The target was a DUF38 domain-containing protein from Panagrolaimus sp. PS1159, possibly one domain of the full sequence. The binder was a minibinder of 87 residues. Structures and binding effects alike were computed from models, and none was measured.

Target sequence: MTFDEFKVLSACGTLEYVIFNNSTVTDKSDESISLENLLLCLPNVTYISFDIIVPSVIAIEDVRNVTVSELKLFEASHVSETFNFQTFIEFMKTHPFVQCRLTYEQVLSVEYMQQLENYIDKIIYENSVEFPPPVIHFPGQTSQNALEELHQRYGREQELNFL

Starting binder: SYANRPGEYFLFRFLLPDTGPEARLEVMITPELSVRELFRLEGRRWRELAEVESPRRAEVIELARRVLERVERGDDDVPEPIRAFNQ

Backbone model:
């Protein structure tokens, strides 16, 4: 799907759920549209799911101007290491009530894995269930049990029904 | 559920506030040029492939048809088709 076509479908501002299953939104150069530009089209979205994220870049400043106040669940599977995780951390900070789920299927570089582990270690150290802890899975993850326990404790204090 | 559906698709759910506070229209775009319309009232049964006459229905279907036409043609003068649908 092109971004021009996506803008036509999203123009009414009434999209609540959006799922991209094994599919992408591209510009005229066949480049994947950034997550920020997709979200700017989706002011009322509550659920977004990506399966097979084509490489995208979120500029650090761009996420400050993106507010999806109704968003409850953000899912991404088959995430690649070209996904800018540091910028995505800023998105999660400005949307603390959003349940974020990131699944990496590919073996990651040491540097990228260190970014994920540093963030996960920080969340585990903070040990807070005021907001939903993110679910992050990747090959070679060392903190999986501790993060899962934190997520389950949040779930006990909250009843969320994900259809 | 849609989360477990195999294959390549887009799923869009629209709020229909003019029809009712719990009214929704779901459009699934697949390689078969199929558009599925689901009209669901919250707390009631799901209706798949329901024909619902509404002003927004015609608009949504027309937009989905334009997208699906581009995917099927593969014309160089149109935006690149969504390759993921052609499996």
């Amino acid at each position: 799907m092109t971004f021009d076509e996506f803008k036509v479908l999203s123009a009414c501002g009434t999209l609540e759920y959006v799922i991209f299953n094994n599919s992408t939104v591209t510009d005229k150069s066949d480049e994947s549209i950034s997550l920020e530009n997709l979200l700017l089209c989706l002011p009322n979205v509550t659920y977004i799911s990506f399966d097979i994220i084509v490489p995208s870049v979120i500029a650090i400043e761009d996420v400050r101007n993106v507010t999806v106040s109704e968003l409850k669940l953000f899912e991404a599977s088959h995430v690649s290491e070209t996904f800018n995780f540091q910028t995505f951390i800023e998105f999660m900070k400005t949307h603390p009530f959003v349940q974020c789920r990131l699944t990496y299927e590919q073996v990651l570089s040491v540097e990228y894995m260190q970014q994920l582990e540093n963030y996960i270690d920080k969340i585990i150290y903070e040990n807070s269930v005021e907001f939903p802890p993110p679910v992050i899975h990747f090959p070679g993850q060392t903190s999986q049990n501790a993060l899962e326990e934190l997520h389950q404790r949040y779930g006990r204090e909250q009843e969320l029904n994900f259809l | 559920s849609y989360a477990n559906r195999p294959g390549e698709y887009f799923l869009f759910r629209f709020l229909l506030p003019d029809t009712g506070p719990e009214a929704r229209l779901e459009v699934m775009i697949t390689p078969e040029l199929s558009v599925r319309e689901l009209f669901r009232l919250e707390g009631r049964r799901w209706r798949e492939l329901a024909e619902v006459e509404s002003p927004r229905r015609a608009e949504v279907i027309e937009l989905a048809r334009r997208v699906l036409e581009r995917v099927e043609r593969g014309d160089d003068d149109v935006p690149e088709p969504i390759r993921a649908f052609n499996q």

In its modelled pose, the starting design laid its first strand, residues 9 to 15, along the target strand that runs from Glu16 to Asn21. Binder Tyr9, Leu11, Arg13 and Leu15 formed backbone-to-backbone hydrogen bonds with target Asn21, Ile19, Glu16/Tyr17 and Thr14. The residues between them, Phe10, Phe12 and Phe14, turned towards a greasy patch made by target Met1, Phe6, Leu9, Leu15, Val18 and Phe20. At the edges, binder Glu8 lay against target Asn22, and binder Arg24 formed a salt bridge with target Glu16.

### Variant 1

With Phe10Val, Phe14Tyr and Arg83Glu in place, the target was predicted to be engaged better than by the starting design, and all three edits were carried forward. Phe10 had touched target Met1, Phe20, Ser23 and Thr24; the smaller Val10 kept only Met1 and Phe20. Tyr14 retained an aromatic ring in the strand, and its side chain gained a hydrogen bond to the backbone of target Leu9 while resting on Cys12, Thr14 and Leu15. Residue 83, on the second helix, had no steady target contact before or after. The new polar contact at Tyr14 may have helped, but the edits were not separated.

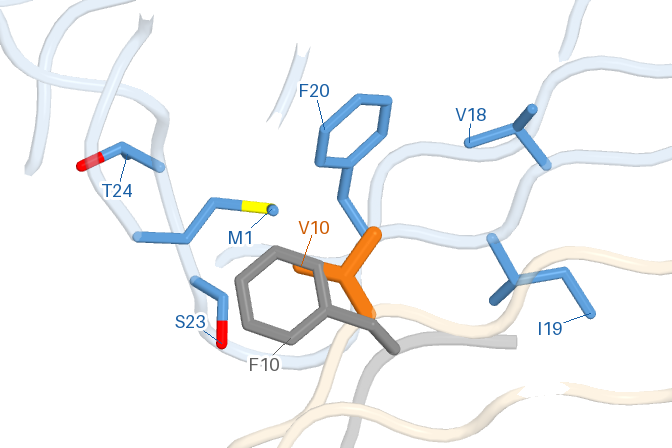
Close-up of Phe10Val, with the old side chain in gray, the new one in orange and target residues Met1, Val18, Ile19, Phe20, Ser23 and Thr24 in blue. These views use one predicted model apiece and draw its polar contacts as dashes; only those that persist from model to model count as bonds in the text.

### Variant 2

Annotation for the binder: Leu15Arg with Arg56Asp was predicted to make it bind the target better, and the pair joined the running best. Leu15, at the end of the first strand, had paired with target Thr14 through its backbone and lain against target Glu16. Arg15 kept all of this and added a salt bridge to Glu16. Residue 56, in a loop, had no steady contact with the target in either form. A positive side chain beside an acidic one is a plausible reason for the gain, though Arg56Asp came with it.

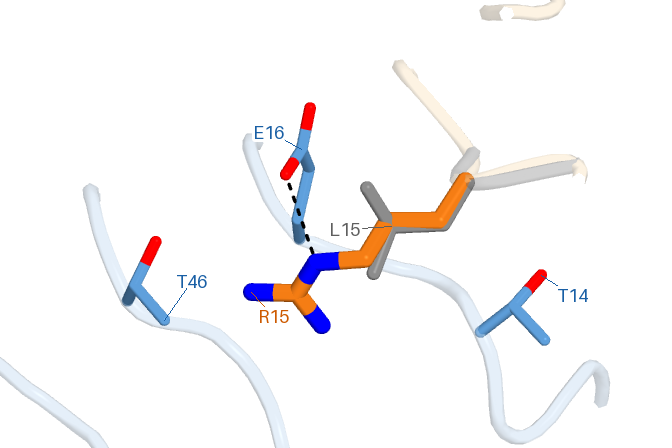
Close-up of Leu15Arg, with target residues Thr14, Glu16 and Thr46.

### Variant 3

Glu8Phe, Leu11Phe and Leu68Met were evaluated together. This binder was predicted to bind far more weakly than the running best, which stayed unchanged. Beforehand, Glu8 touched target Asn22, Leu11 paired with and lay against target Ile19 in the middle of the strand, and Leu68, on the first helix, covered target Leu9 and Cys12. The model gave no dependable placement for the variant, so its new contacts could not be read. The larger ring at position 11 may have fitted poorly in the strand, but any of the three edits could have been responsible.

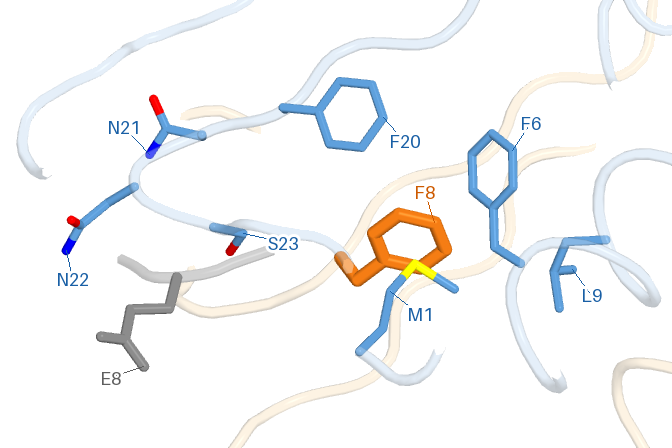
Close-up of Glu8Phe, with the variant laid onto the earlier design's pose and target residues Met1, Phe6, Leu9, Phe20, Asn21, Asn22 and Ser23.

### Variant 4

The variant carrying Pro6Ser, Leu11Trp and Val71Ile, set against the running best, was predicted to be a weaker binder of the target, and it was set aside. Trp11 kept the backbone pairing with target Ile19 and reached Tyr17 as well. Pro6, in the loop before the strand, lost a marginal contact with target Asn21 on becoming serine, while residue 71 on the first helix stayed marginal to Cys12 and Thr14. Elsewhere, binder Tyr2 lost Ile19 and binder Ile29 lost Met1. The bulk of tryptophan may have disturbed these neighbors, but the combination leaves that open.

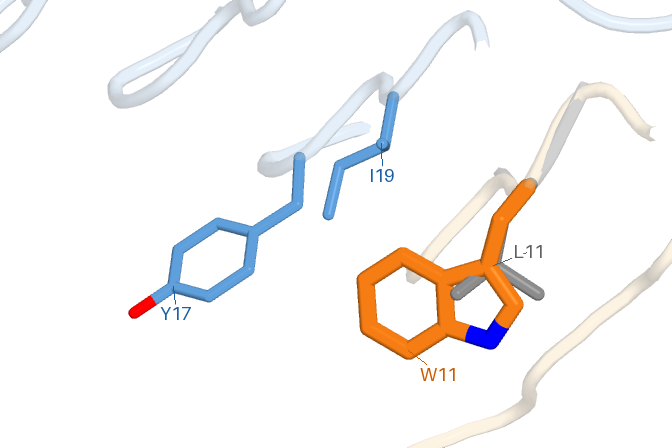
Close-up of Leu11Trp, with target residues Tyr17 and Ile19.

### Variant 5

With Arg36Leu in place, the target was predicted to be engaged better than by the running best, and the edit was carried forward. Residue 36 sat on the third strand, away from the interface, and neither side chain had a steady target contact. Around it, binder Ile61 gained target Leu9, while Tyr2 lost Ile19, Arg15 lost one of its backbone hydrogen bonds to Thr14, and Arg24 no longer lay against Glu16. These contacts do not explain the gain.

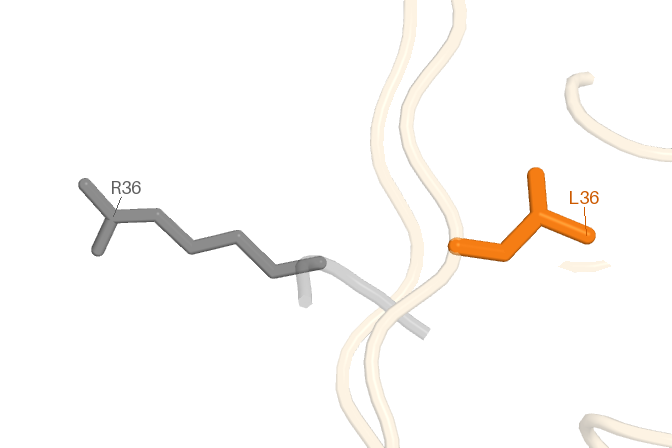
Close-up of Arg36Leu, with the old binder laid onto the new pose and no target residue close enough to be drawn.

### Variant 6

Annotation for the binder: Ala3Arg, Glu8Asn and Pro31Ala together were predicted to make it bind the target no differently, and they were not adopted. In the loop leading into the first strand, Glu8 had lain against target Asn22. Asn8 did the same and added a hydrogen bond to it. Residues 3 and 31, both in loops, lacked steady contacts throughout. An uncharged amide suits a polar partner such as Asn22, yet the extra bond brought no predicted advantage in this combination.

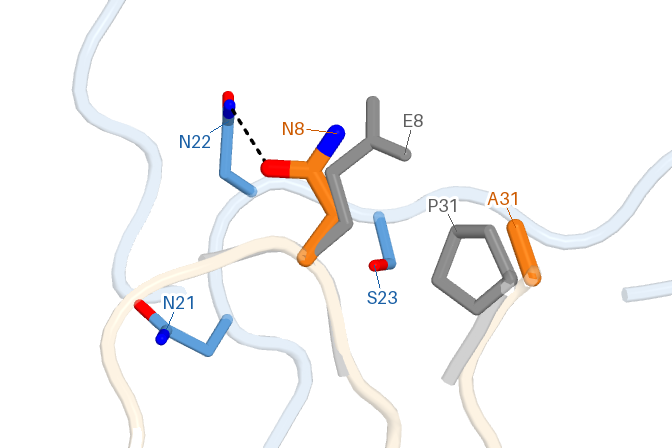
Close-up of Glu8Asn and Pro31Ala, with target residues Asn21, Asn22 and Ser23.

### Variant 7

Arg15Met was evaluated alone. This binder was predicted to bind as strongly as the running best, and Arg15 was retained. Methionine has no charge, so the salt bridge to target Glu16 disappeared, but residue 15 still lay against Glu16 and kept its backbone pairing with Thr14. The salt bridge therefore seemed to contribute little to the predicted strength, perhaps because the rest of the strand's contacts persisted.

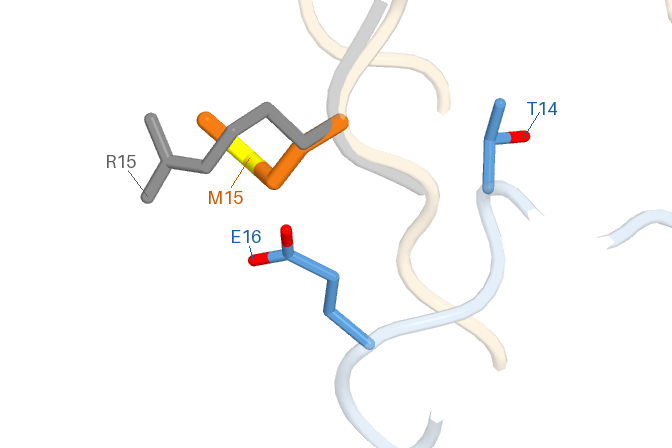
Close-up of Arg15Met, with target residues Thr14 and Glu16.

### Variant 8

The variant with Glu8Val, Tyr14Arg and Asp18Arg, set against the running best, was predicted to be a far weaker binder of the target, and it was rejected. Tyr14 had bonded to the backbone of target Leu9 and covered Cys12, Thr14 and Leu15; Arg14 made only marginal contact with Thr14 and Glu16. Val8 moved from Asn22 to Met1, and residue 18 touched nothing steadily in either form. The pose shifted, costing binder Gly7 its hydrogen bond to Asn21 and Arg13 its pairing with Glu16. Loss of the aromatic ring at position 14 probably mattered, though two other edits accompanied it.

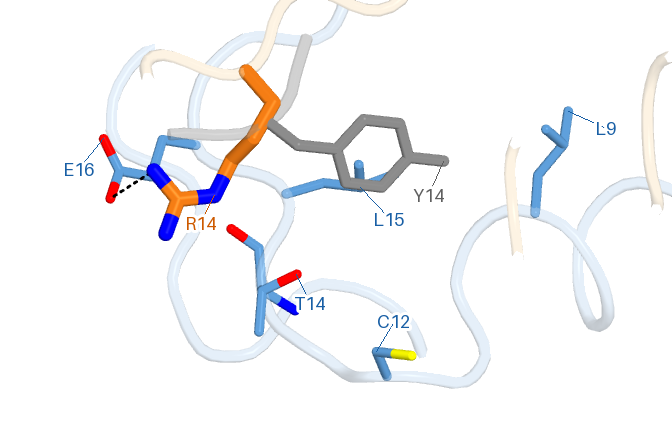
Close-up of Tyr14Arg, with target residues Leu9, Cys12, Thr14, Leu15 and Glu16.

### Variant 9

With Tyr9Asp, Phe12Arg and Leu68Phe in place, the target was predicted to be engaged far worse than by the running best, which was kept. Phe12 had been the center of the greasy contact, touching target Met1, Phe6, Leu9, Leu15 and Val18. In the shifted pose, Arg12 instead paired with Glu16 and Tyr17 through its backbone and lay against Tyr17. Tyr9 lost its pairing with Asn21, and Asp9 approached Met1, Phe20 and Ser23. Phe68 still touched Cys12. A charged side chain is poorly suited to the hydrophobic patch that Phe12 had filled, although the loss cannot be assigned to that edit alone.

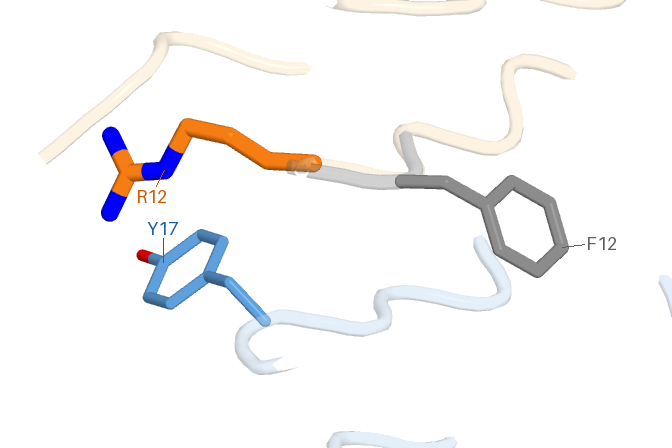
Close-up of Phe12Arg, with the old binder laid onto the new pose and target residue Tyr17.

### Variant 10

Annotation for the binder: Arg5Ala, Arg13His and Arg57Lys together were predicted to make it bind the target no differently, so the running best stood. His13 kept the backbone pairing with target Glu16 and Tyr17 and added a hydrogen bond to Tyr17. Lys57, on the first helix, preserved the salt bridge that Arg57 had made with target Glu5. Ala5 gave up only marginal contacts with Asn21 and Asp51. Retaining a positive charge opposite Glu5 may help explain why so little changed.

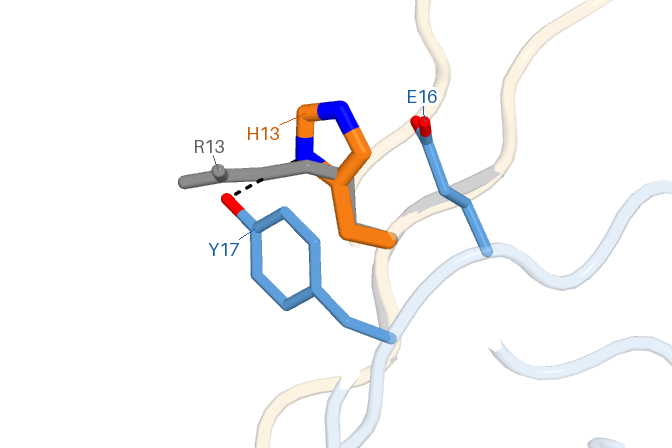
Close-up of Arg13His, with target residues Glu16 and Tyr17.

### Variant 11

Arg13Met, Tyr14Trp and Arg57Lys were evaluated together. This binder was predicted to bind as strongly as the running best, and it was not carried forward. Trp14 kept the hydrogen bond to the backbone of target Leu9 and the contacts with Cys12, Thr14 and Leu15, while also covering Leu9. Met13 held the backbone pairing with Glu16 and Tyr17, and Lys57 again bridged to Glu5. Tryptophan, like tyrosine, is aromatic and can form a hydrogen bond, which is consistent with the even result.

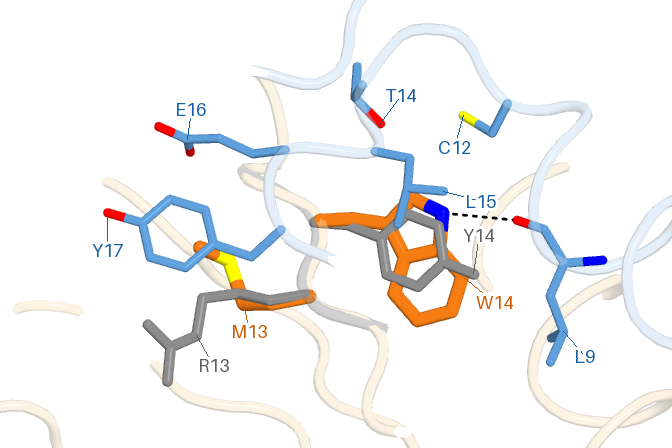
Close-up of Tyr14Trp and Arg13Met, with target residues Leu9, Cys12, Thr14, Leu15, Glu16 and Tyr17.

### Variant 12

The Glu8Asn variant, set against the running best, was predicted to be an equivalent binder of the target, and Glu8 stayed for the time being. Tested alone, Asn8 again rested on target Asn22 and formed a hydrogen bond with it. That additional polar contact, at the rim of the interface, did not by itself bring a predicted gain.

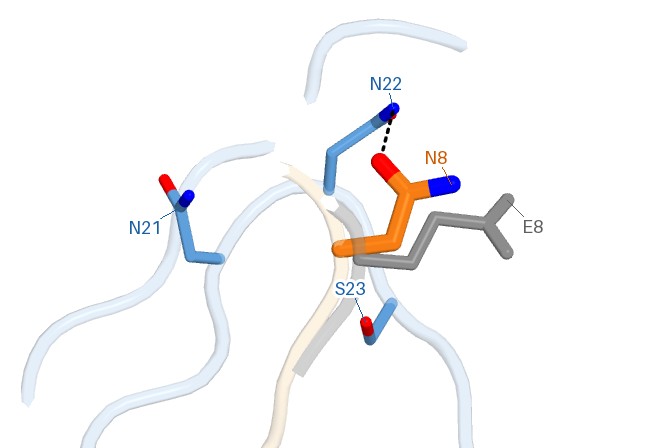
Close-up of Glu8Asn, with target residues Asn21, Asn22 and Ser23.

### Variant 13

With Glu8Asn, Pro31Ala and Pro79Glu in place, the target was predicted to be engaged better than by the running best, and all three were carried forward. Asn8 made its hydrogen bond to target Asn22, Ala31 came marginally near Ser23, and residue 79, on the second helix, touched nothing steadily before or after. Binder Arg13, Arg15 and Pro17 gained contacts with Glu16 and Thr14, while Val27 and Ile61 lost Leu9. Glu8Asn alone had changed nothing, and adding Pro31Ala and Ala3Arg had not helped either. Pro79Glu was the new element, but it was not isolated, and the contacts do not settle the cause.

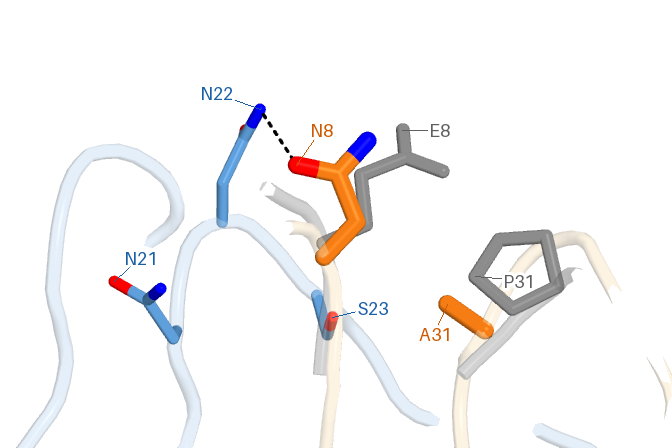
Close-up of Glu8Asn and Pro31Ala, with target residues Asn21, Asn22 and Ser23.

### Variant 14

Annotation for the binder: Ile61Val was predicted to make it bind the target no differently, and Ile61 was kept. On the first helix, both side chains lay against target Glu5 and Val8. Valine is slightly smaller but equally greasy, which probably accounts for the match.

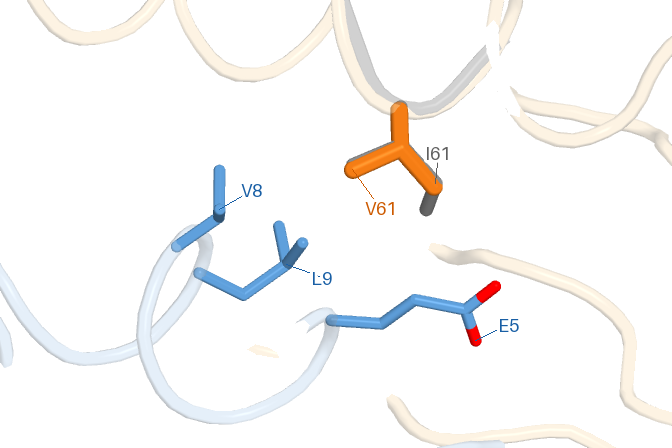
Close-up of Ile61Val, with target residues Glu5, Val8 and Leu9.

### Variant 15

Val10Pro, Arg13Ile and Leu68Met were evaluated together. This binder was predicted to bind more weakly than the running best, and it was dropped. Pro10 still touched target Met1 and Phe20. Ile13 kept its backbone pairing but no longer lay against Glu16, and Met68 exchanged Leu9 for Thr14 while keeping Cys12. Binder Arg24 also lost its salt bridge with Glu16. Fewer contacts with that acidic residue may have contributed, but no single edit can be blamed.

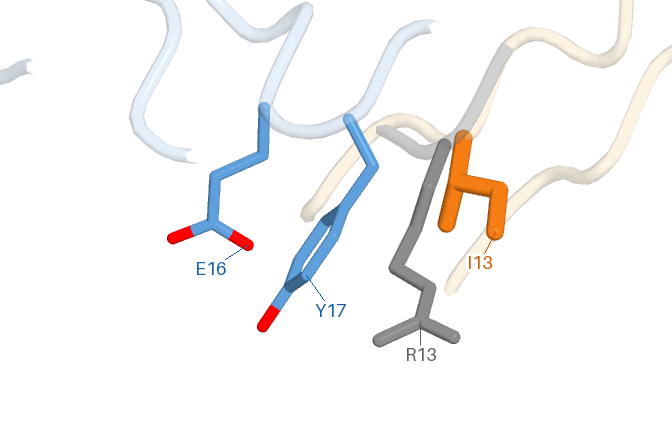
Close-up of Arg13Ile, with target residues Glu16 and Tyr17.

### Variant 16

The variant with Gly7Lys, Phe12Leu and Leu68Trp, set against the running best, was predicted to be a weaker binder of the target, and it went no further. Leu12 kept target Leu9, Leu15 and Val18 but lost Met1 and Phe6. Lys7 preserved the backbone hydrogen bond to Asn21, while Trp68 left Leu9 and bonded to Thr14. Leucine is greasy but smaller than phenylalanine, so it may have filled the patch less completely; the other edits leave this uncertain.

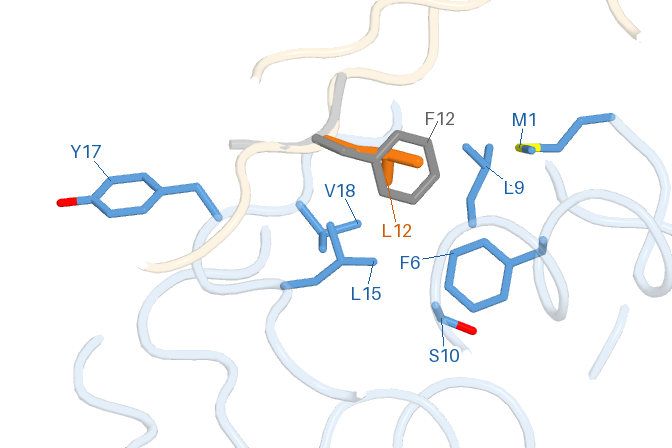
Close-up of Phe12Leu, with target residues Met1, Phe6, Leu9, Ser10, Leu15, Tyr17 and Val18.

### Variant 17

With Asn8Pro, Val10Phe and Arg15Lys in place, the target was predicted to be engaged as well as by the running best, which remained unchanged. Pro8 lost the hydrogen bond to target Asn22 but still touched it. Phe10 regained Ser23 and Thr24 alongside Met1 and Phe20. Lys15 kept its backbone bonds to Thr14 and its contact with Glu16, without the steady salt bridge. Gains and losses may have offset one another.

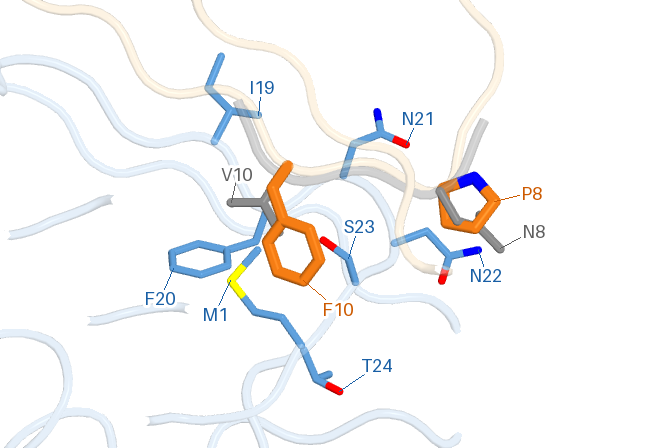
Close-up of Val10Phe and Asn8Pro, with target residues Met1, Ile19, Phe20, Asn21, Asn22, Ser23 and Thr24.

### Variant 18

Annotation for the binder: Tyr14Thr was predicted to make it bind the target far worse, and the edit was refused. Tyr14 had bonded to the backbone of target Leu9 and covered Cys12, Thr14 and Leu15. Thr14 instead bonded to the backbone of target Thr14 and lost those packing contacts, while neighboring Arg15 lost its backbone bonds to the target. As a single edit, this tied the predicted loss to position 14; the small side chain probably could not replace the ring.

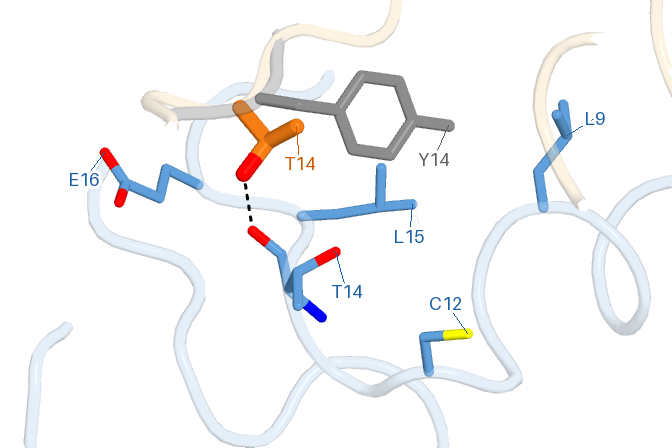
Close-up of Tyr14Thr, with target residues Leu9, Cys12, Thr14, Leu15 and Glu16.

### The final design

The overall best was the binder from Variant 13, predicted to bind far better than the starting design. It carried Glu8Asn, Phe10Val, Phe14Tyr, Leu15Arg, Pro31Ala, Arg36Leu, Arg56Asp, Pro79Glu and Arg83Glu.

Final binder: SYANRPGNYVLFRYRLPDTGPEARLEVMITAELSVLELFRLEGRRWRELAEVESPDRAEVIELARRVLERVERGDDDVEEPIEAFNQ

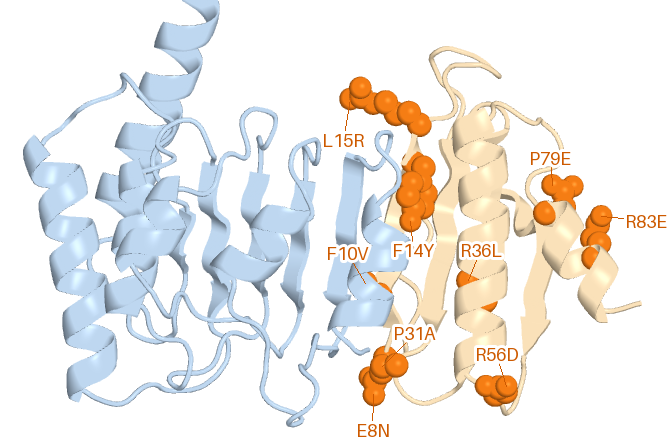
The whole final complex, with the target in pale blue, the binder in pale orange and the side chains that differ from the start as orange spheres.

### What this target wants from a binder

The predictions favored a binder strand paired along target residues 14 to 21, with an aromatic side chain at position 14. Tyrosine and tryptophan served there, whereas threonine alone, and arginine in company, were predicted to be much worse. At position 12, phenylalanine filled the patch around target Met1, Phe6, Leu9, Leu15 and Val18. Leucine and especially arginine appeared in weaker combinations, so a large, greasy residue is the cautious choice. Leucine is likewise the safer choice at positions 11 and 68, although their larger or altered replacements were never tested alone.

Other positions looked more forgiving. Arginine, lysine and methionine gave similar predictions at position 15, so its salt bridge to target Glu16 appeared optional. Position 13 accepted histidine or methionine, position 10 valine or phenylalanine, and position 61 isoleucine or valine. A positive charge at position 57 suited target Glu5, with arginine and lysine both serving. At position 8, asparagine matched target Asn22 but gave no predicted gain alone. Finally, Arg36Leu was predicted to help without touching the target, a reminder that contacts do not account for everything. What the predictions advise against most clearly is losing the ring at position 14; putting charge into the greasy patch at position 12 is a further, less certain risk.